A tyrosine in a long loop was the most distinctive residue of this site, with both chains of the starting antibody Fv gathered around it. The target was an archaeal Emp24/gp25L/p24 family protein, possibly just one domain of it. All structures and binding effects described here were inferred by computation, and none was observed experimentally.

Target sequence: MIKIRYDAESVEDFIRFRIYISGRSGPQDAKVSAVLNLRSGKEYVFMPDVTYPDINTAYPEKSINYLTHIGKGEYQFFFCPGDERPVKLRVLASVDDVVTDISFRLNQ

Starting Fv: VH: EVQLVESGGGLVQPGGSLRLSCAASGFKSLGLIEHWVRQATGKGLEWVSGIDINGKVGYPDSVKGRFTISRENAKNSLYLQMNSLRAGDTAVYYCARTSYTSKSRYYIRDVWGQGTTVTVSS VL: DIQMTQSPSTLSASVGDRVTITCRASQSISNWLAWYQQKPGKAPKLLIYKASTLQSGVPSRFSGSGSGTEFTLTISSLQPDDFATYYCKQYYGLVTFGQGTKVEIK

Computed backbone of the complex, before any changes:
Amino acid sequence: MIKIRYDAESVEDFIRFRIYISGRSGPQDAKVSAVLNLRSGKEYVFMPDVTYPDINTAYPEKSINYLTHIGKGEYQFFFCPGDERPVKLRVLASVDDVVTDISFRLNQ
Amino acid sequence: EVQLVESGGGLVQPGGSLRLSCAASGFKSLGLIEHWVRQATGKGLEWVSGIDINGKVGYPDSVKGRFTISRENAKNSLYLQMNSLRAGDTAVYYCARTSYTSKSRYYIRDVWGQGTTVTVSS
Amino acid sequence: DIQMTQSPSTLSASVGDRVTITCRASQSISNWLAWYQQKPGKAPKLLIYKASTLQSGVPSRFSGSGSGTEFTLTISSLQPDDFATYYCKQYYGLVTFGQGTKVEIK
């Protein structure tokens, strides 16, 4: 059984989300994706970090959003809300074909 | 009012090492991309390293394996560790940051420091 | 690495002239191209990004066009403040700059 926790921190015009995955023996790696929902119903999807050593030199944004694997069981992404902040975070984590799907209400 | 200030340049012998620092002040946004760019006297601009908002790094072949970019967000600082320096590394080294402006992903701010001079001479 | 070739290397012009600088990429970079201006002793300044988007605070006499492998920077009516060296930059992948174009007073 895996446990999912998150942290959200405002950093300038961004919200930094960190997602923590743990199993019985502590931090555990998983295939992680996330979805942010805005009050309007608009969705932003963050795909698993596939192992490409891609620096993103582009600005403004590329069309694809990804989570970054920053440590064992630890994943990160940034979201710039602009004029509308997110109200829900959904995290999907897969370990050995077992999917855990957890939604969090965001206080804004 | 936003500012980047490089330091750590100087005279070094071939094969030596230097660590450049870039202190950011007045910024209220994370860098989408932070860079080191060098310019030899009378020459053009050459990109030597970058780090993106997610911590992914990149290097051209000319410096790969010798240079290491890093950053400390808590200190609002960017670094370039330069090892195995050669005469061809002699240049002014700029740091640069590209970020979104407040409240919009449609506007960017592109800021450069004043440069710090590295001279590699035997 | 993606190579960027600028032309001309040097251009002499008078105030009021229309100036065109070209940049060619060794492979397609879509529209991931920027133009920079640099004056002696100063850091580069961003003029245009994503091939044709004018940076905030840059005069509207500057414009960019192109996609794929061929790009142009145009100054519609050259002003005294525009005498400088101009660089294109591709940022499709690992960044590379063109060799520069010096715009001099005639």

Binder residues carry a VH or VL prefix, and unprefixed residues belong to the target. Numbering is sequential along each chain and follows no antibody scheme. Each variant was built on, and compared with, the incumbent, the best design up to that point.

## Variant 1: VH Ile33→Leu

VH Ile33, in CDR-H1, packed against Ile55, Thr57 and that central tyrosine, Tyr59. The change had no appreciable predicted effect on binding. Leucine kept Ile55 and Thr57 but lost Tyr59. Nearby, VH Arg97 gained a salt bridge to Glu12 while the backbone hydrogen bonds from VH Lys28 and VH Ser29 to it disappeared. Either aliphatic side chain seemed adequate, and the starting design remained the incumbent.

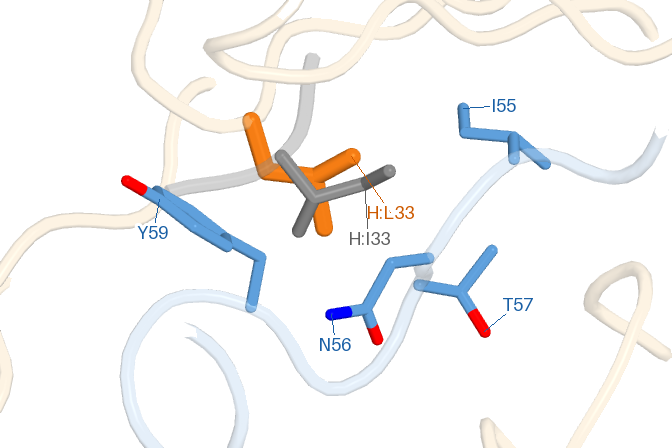
VH Ile33→Leu beside Ile55, Thr57 and Tyr59, with the old side chain gray, the new one orange and target residues blue. Throughout, dashed lines are the polar contacts of just the one model drawn; a bond that most other predictions lack is treated as absent in the text.

## Variant 2: VH Ser102→Lys

VH Ser102, in CDR-H3, hydrogen-bonded to Asp13 through its backbone. Relative to the incumbent, lysine made the modelled interaction neither stronger nor weaker. It kept that bond and lay against Asp13, but formed no salt bridge, which may be why the added charge brought nothing. The change was dropped.

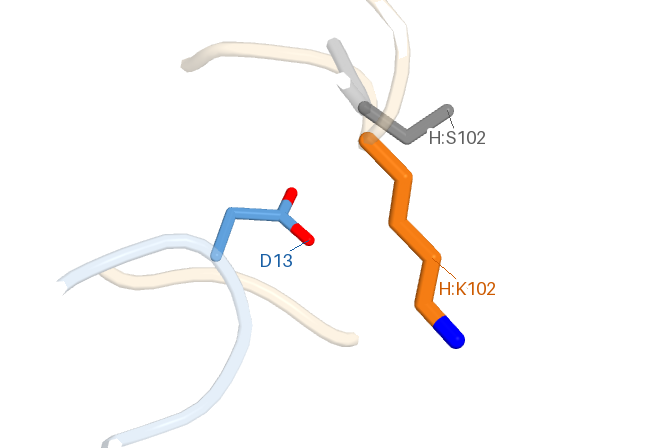
VH Ser102→Lys next to Asp13.

## Variant 3: VH Asn54→Phe

VH Asn54, in CDR-H2, made a hydrogen bond to Thr68. In the prediction, phenylalanine appeared to impair binding severely. No reliable pose emerged, and the variant was discarded. The ring could not replace the amide's hydrogen bond and may also have been too bulky.

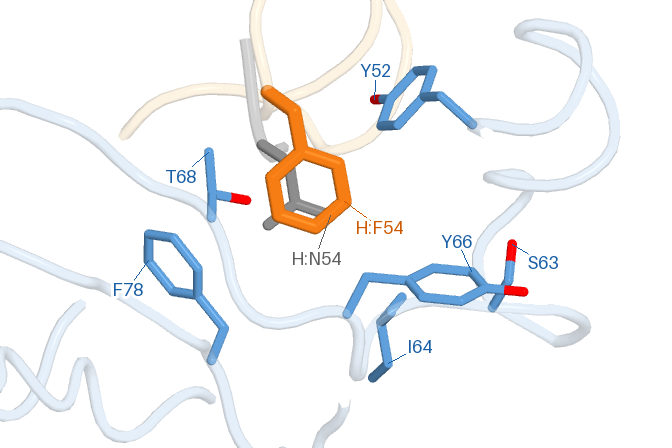
VH Asn54→Phe among target residues including Tyr66, Thr68 and Phe78.

## Variant 4: VH Asp52→Asn

VH Asp52, in CDR-H2, rested on Ile55 and hydrogen-bonded to the backbone of Asn56. The change left predicted binding about the same. Asparagine kept the Ile55 contact without the hydrogen bond. VH Arg105 gained a bond to Tyr44, and the CDR-H1 backbone bonds to Glu12 were lost. The negative charge seemed dispensable when size was preserved, and the incumbent stayed.

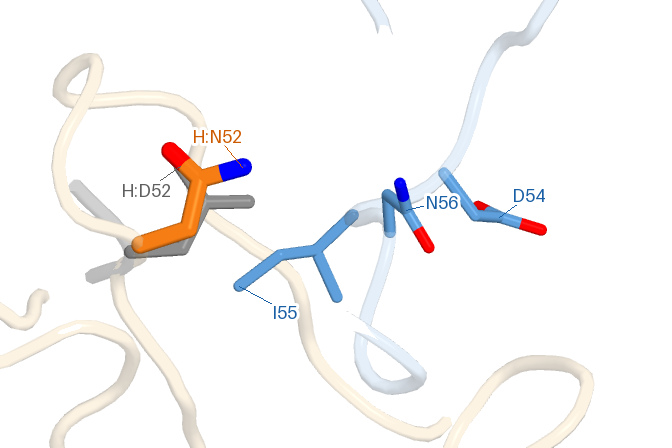
VH Asp52→Asn beside Asp54, Ile55 and Asn56.

## Variant 5: VH Ile33→Glu + VH Asp52→Leu + VH Gly58→Tyr

All three old residues met Ile55, VH Gly58 only faintly. VH Ile33 also covered Thr57 and Tyr59, and VH Asp52 bonded to the Asn56 backbone. Relative to the incumbent, the combination made the predicted interaction far weaker. It could not be placed with confidence and was dropped. A charge on a hydrophobic contact or a ring in place of glycine could have been responsible, but the effects were not separable.

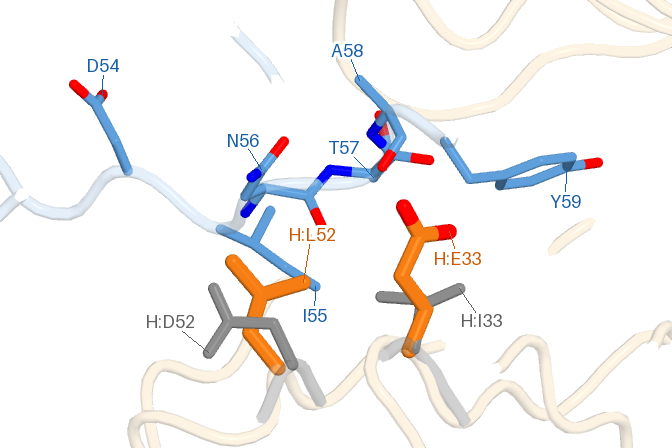
VH Ile33→Glu + VH Asp52→Leu laid onto the earlier design's pose, near Ile55, Asn56, Thr57 and Tyr59.

## Variant 6: VL Tyr92→Asp

VL Tyr92, in CDR-L3, only grazed Thr57 and Lys62. Aspartate appeared to improve binding in the model. It formed a salt bridge with Lys62, while VH Ser29 settled against Asp13, VH Leu30 met Glu12 and VH Arg105 bonded to Tyr44. Trading an underused ring for a complementary charge was the likely source of the gain. This variant became the incumbent.

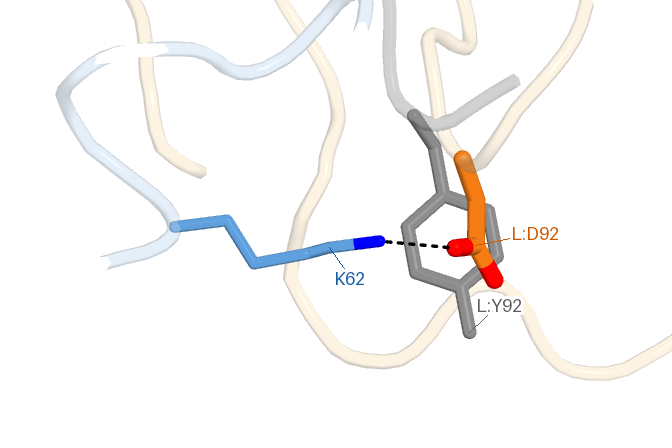
VL Tyr92→Asp next to Lys62.

## Variant 7: VH Lys56→Ser + VH Val57→Trp + VL Tyr91→Asn

VH Lys56 formed a salt bridge with Asp49 and lay along Pro53, Asp54 and Ile55, which VH Val57 just brushed. VL Tyr91 packed on Thr57 and Ala58, with a backbone bond to Thr57. Together the changes sharply weakened predicted binding. There was no dependable pose, and the set was rejected. Shortening two well-engaged side chains plausibly mattered, though the added tryptophan could have too.

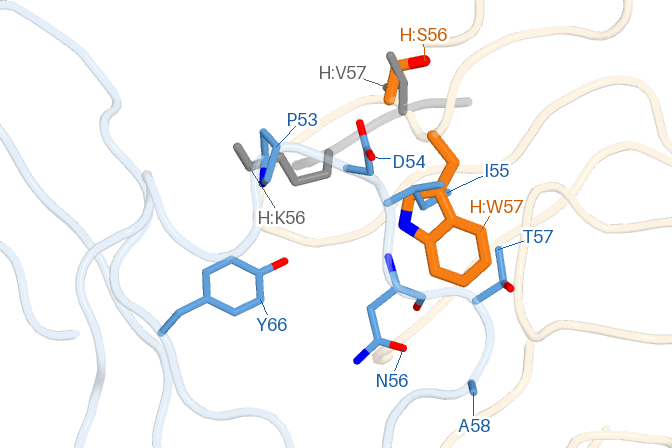
VH Lys56→Ser + VH Val57→Trp laid onto the earlier design's pose, near Pro53, Asp54, Ile55 and Tyr66.

## Variant 8: VH Asp52→Trp

In the incumbent, VH Asp52 touched Ile55 and hydrogen-bonded to Tyr66 and the Asn56 backbone. Tryptophan made the computed interaction much weaker. The complex had no trustworthy arrangement, and the change was dropped. Since asparagine had been tolerated here, bulk was a likelier cause than the loss of charge.

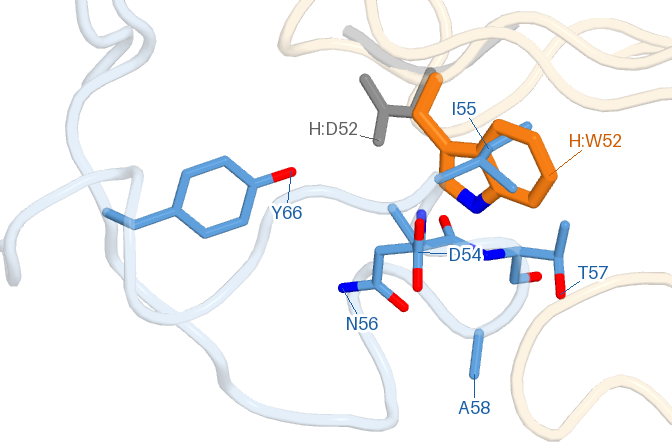
VH Asp52→Trp laid onto the earlier design's pose, near Ile55, Asn56 and Tyr66.

## Variant 9: VH Asn54→Val

VH Asn54 now packed against Tyr66. Valine appeared to impair modelled binding. It scarcely reached Thr68, and both the VH Ser29 contact with Asp13 and the VH Arg105 bond to the Pro81 backbone were lost. Small and large nonpolar residues had now both fared worse here, suggesting a preference for a polar group. Asparagine was retained.

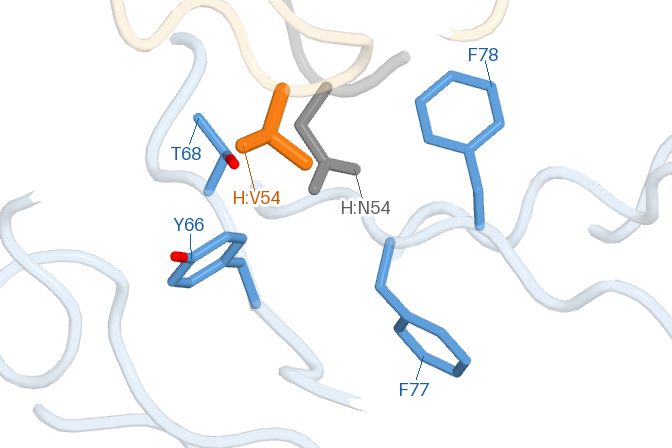
VH Asn54→Val near Tyr66, Thr68 and Phe78.

## Variant 10: VH Phe27→Tyr

VH Phe27, in CDR-H1, made only glancing contact with Glu12. The change had no clear effect on predicted binding. Tyrosine found no steady partner. VL Lys50 gained a salt bridge to Glu61, while VH Ser29 and VH Leu30 lost packing on Glu12, Asp13 and Phe14. The position was probably too peripheral for a hydroxyl to help, and the incumbent stood.

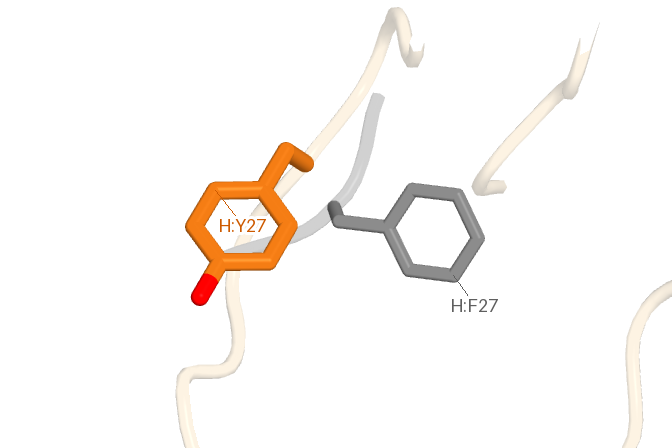
VH Phe27→Tyr, with the old binder laid onto the new pose and no target residue close enough to draw.

## Variant 11: VL Tyr49→Leu

VL Tyr49, a framework residue, leaned on Glu61. Relative to the incumbent, leucine left the predicted interaction neither stronger nor weaker. It made no lasting target contact, so the ring's packing probably contributed little. The change was not kept.

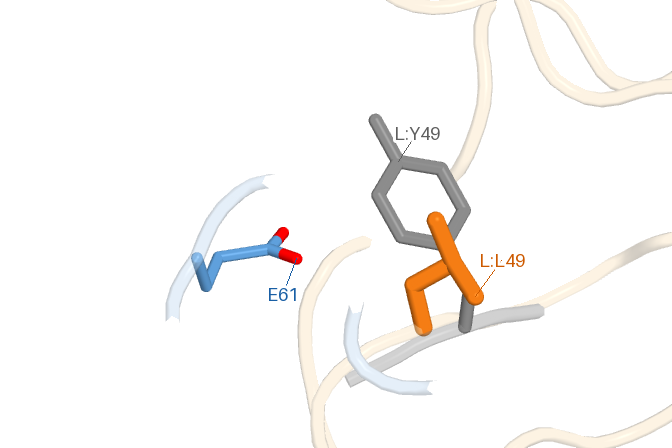
VL Tyr49→Leu near Glu61.

## Variant 12: VH Gly58→Trp + VH Arg105→Val + VL Val95→Gln

VH Gly58 lay marginally against Ile55, and VL Val95 packed on Thr57. VH Arg105, in CDR-H3, hydrogen-bonded to Tyr44 and the backbones of Cys80 and Pro81. The combination appeared to impair predicted binding greatly. It yielded no credible pose and was discarded. Valine could not reproduce arginine's hydrogen bonding, and a ring had again replaced VH Gly58, but no single change could be blamed.

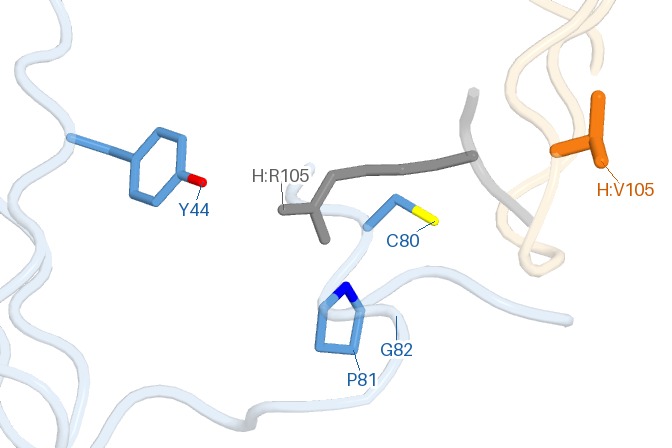
VH Arg105→Val laid onto the earlier design's pose, near Tyr44, Cys80 and Pro81.

## Variant 13: VH Asn54→Gln + VH Tyr100→Pro + VL Trp32→Tyr

VH Asn54 rested on Tyr66, and VH Tyr100, in CDR-H3, on Phe14, Pro60 and Cys80. VL Trp32, in CDR-L1, covered Ala58, Glu61 and Lys62. The changes greatly improved predicted binding.

VH Gln54 hydrogen-bonded to Thr68 and the Tyr66 backbone while packing on Tyr66 and Phe78. VH Pro100 kept Phe14 and Cys80, and VL Tyr32 kept the tryptophan's partners and added a hydrogen bond to Glu61. New backbone bonds joined VH Val57 to Ile55, VL Tyr91 to Ala58 and VL Gly93 to Asn56, though VH Asp52 lost its bond to Asn56. The longer amide, a stiffer CDR-H3 and the new hydroxyl could each have helped, and none was tested alone. All three passed into the new incumbent.

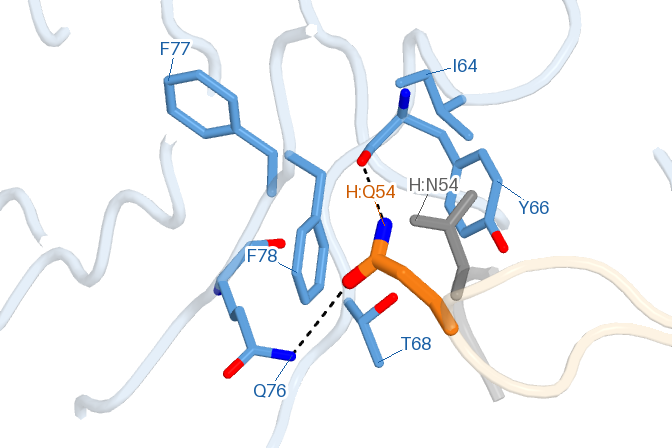
VH Asn54→Gln among target residues including Tyr66, Thr68, Gln76 and Phe78.

## Variant 14: VH Tyr107→Leu + VL Gly93→Ala + VL Leu94→Tyr

VH Tyr107 had no steady target contact. VL Gly93 made backbone bonds to Asn56 and Thr57, and VL Leu94 packed on Asp54. Relative to the incumbent, the set made the modelled interaction far weaker.

VH Leu107 stayed unengaged and VL Ala93 hardly met Thr57, although VL Tyr94 bonded to Asp54 and Thr57 and packed on Ile55. VH Gln54 and VH Val57 lost their bonds to the target backbone. Glycine may have allowed a close approach that alanine could not, but it was not changed alone. The variant was rejected.

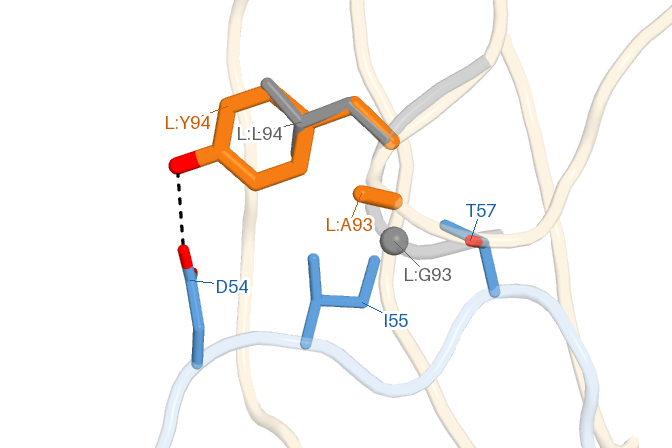
VL Gly93→Ala + VL Leu94→Tyr near Asp54, Ile55 and Thr57, with the old binder laid onto the new pose.

## Variant 15: VH Ile53→Leu

VH Ile53, in CDR-H2, sat against Phe14, Ile64 and Phe78. Leucine appeared to impair binding severely in the prediction. It kept both phenylalanines but lost Ile64, and the bonds from VH Asp52 to Tyr66 and VH Val57 to Ile55 disappeared. Isoleucine's branching may have held the loop in register, though the contacts did not fully explain so large a drop. Isoleucine stayed.

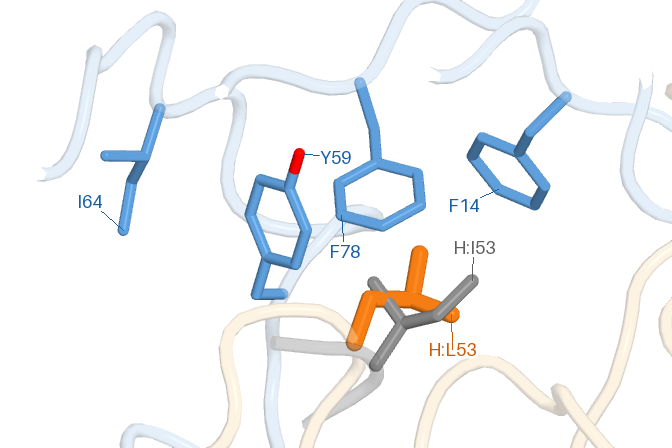
VH Ile53→Leu beside Phe14, Ile64 and Phe78.

## Variant 16: VH Gln54→Met + VH Lys56→Asn + VL Tyr32→Phe

VH Gln54 bonded to Thr68 and the Tyr66 backbone, VH Lys56 paired with Asp49, and VL Tyr32 bonded to Glu61. The changes greatly weakened predicted binding. No convincing pose was found, and the incumbent stood. Each removed an interacting amide, charge or hydroxyl, so lost polar pairing was a likely cause, with the individual shares unknown.

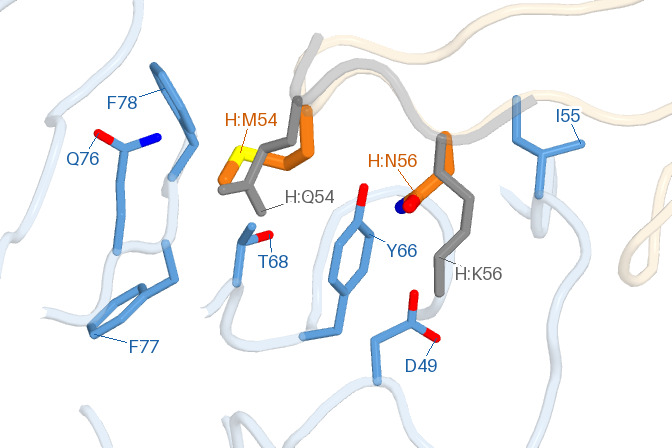
VH Gln54→Met + VH Lys56→Asn laid onto the earlier design's pose, near Asp49, Tyr66, Thr68 and Phe78.

## Variant 17: VH Gly50→Tyr + VH Ser102→Gly + VL Tyr32→Arg

VH Gly50 just reached Ile55, and VH Ser102 skimmed Asp13 and Gly82. VL Tyr32 covered Ala58, Glu61 and Lys62. Relative to the incumbent, the combination made the computed interaction far weaker.

The pose shifted. Neither VH Tyr50 nor VL Arg32 held a target contact, and VH Gly102 only grazed Asp13. VH Asp52 and VH Lys56 came off Ile55, and VH Ile33 off Thr57. Crowding by the new tyrosine or loss of the VL ring may have displaced the Fv. None of the changes was kept.

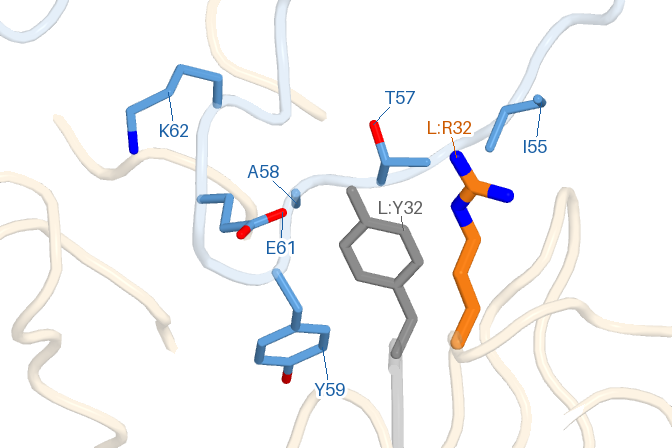
VL Tyr32→Arg near Ala58, Glu61 and Lys62.

## Variant 18: VH Ser29→Tyr

VH Ser29, in CDR-H1, lay against Asp13. Tyrosine appeared to improve modelled binding. It packed on Glu12 and bonded to it through the backbone, while neighbouring VH Lys28 packed on Glu12 and formed a salt bridge with Asp13. VH Lys56 gained Tyr52, and VL Leu94 lost Asp54. Serine had made the same backbone bond in the starting design, so added packing and a better-placed lysine were the likelier benefits. The change was carried forward.

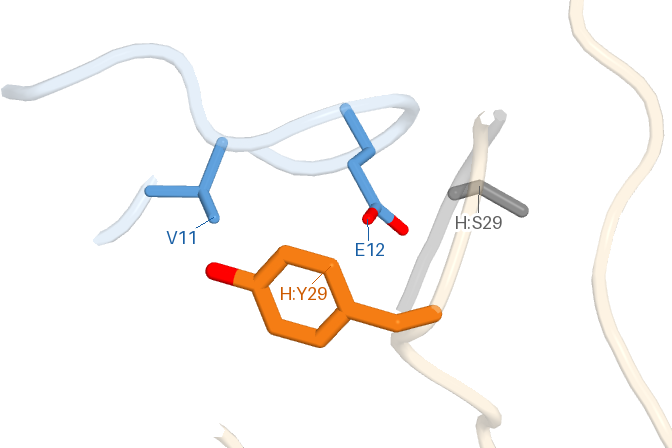
VH Ser29→Tyr near Val11 and Glu12, with the old binder laid onto the new pose.

## The resulting design

Variant 18 was the best overall, with a confidently modelled interface and far better predicted binding than the start. It carried VH Ser29→Tyr + VH Asn54→Gln + VH Tyr100→Pro + VL Trp32→Tyr + VL Tyr92→Asp.

Final Fv: VH: EVQLVESGGGLVQPGGSLRLSCAASGFKYLGLIEHWVRQATGKGLEWVSGIDIQGKVGYPDSVKGRFTISRENAKNSLYLQMNSLRAGDTAVYYCARTSPTSKSRYYIRDVWGQGTTVTVSS VL: DIQMTQSPSTLSASVGDRVTITCRASQSISNYLAWYQQKPGKAPKLLIYKASTLQSGVPSRFSGSGSGTEFTLTISSLQPDDFATYYCKQYDGLVTFGQGTKVEIK

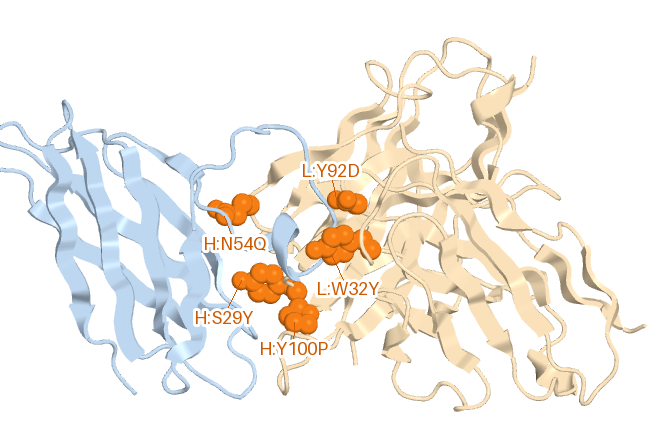
The whole final complex, with the target pale blue, the binder pale orange and side chains that differ from the start as orange spheres.

## What the predictions favored

The predictions favored a close fit along the target loop from Ile55 to Tyr59. Aliphatic VH Ile33, VH Leu32, VH Ile108 and VL Val95 packed against it, and VH Val57, VL Tyr91 and VL Gly93 held it through backbone hydrogen bonds. Phe14 and Phe78 took hydrophobic partners, with isoleucine strongly preferred to leucine at VH 53 and proline at VH 100 resting on Phe14. A small polar residue suited VH 52, and an amide suited VH 54, with glutamine reaching Tyr66, Thr68 and Gln76 in the best design.

Around this core, the models favored complementary charges and hydrogen bonds: VL Asp92 for Lys62, VH Lys56 for Asp49, VH Lys28 and VH Arg109 for Asp13, VH Arg105 for Tyr44 and the Cys80 backbone, and VL Tyr32 for Glu61. Tyrosine at VH 29 added packing on Glu12.

The predictions argued against tryptophan at VH 52 and nonpolar residues at VH 54. On the weaker evidence of combined changes, they also disfavored enlarging VH Gly50, VH Gly58 or VL Gly93, and removing the polar groups of VH Lys56, VH Arg105 or VL Tyr32.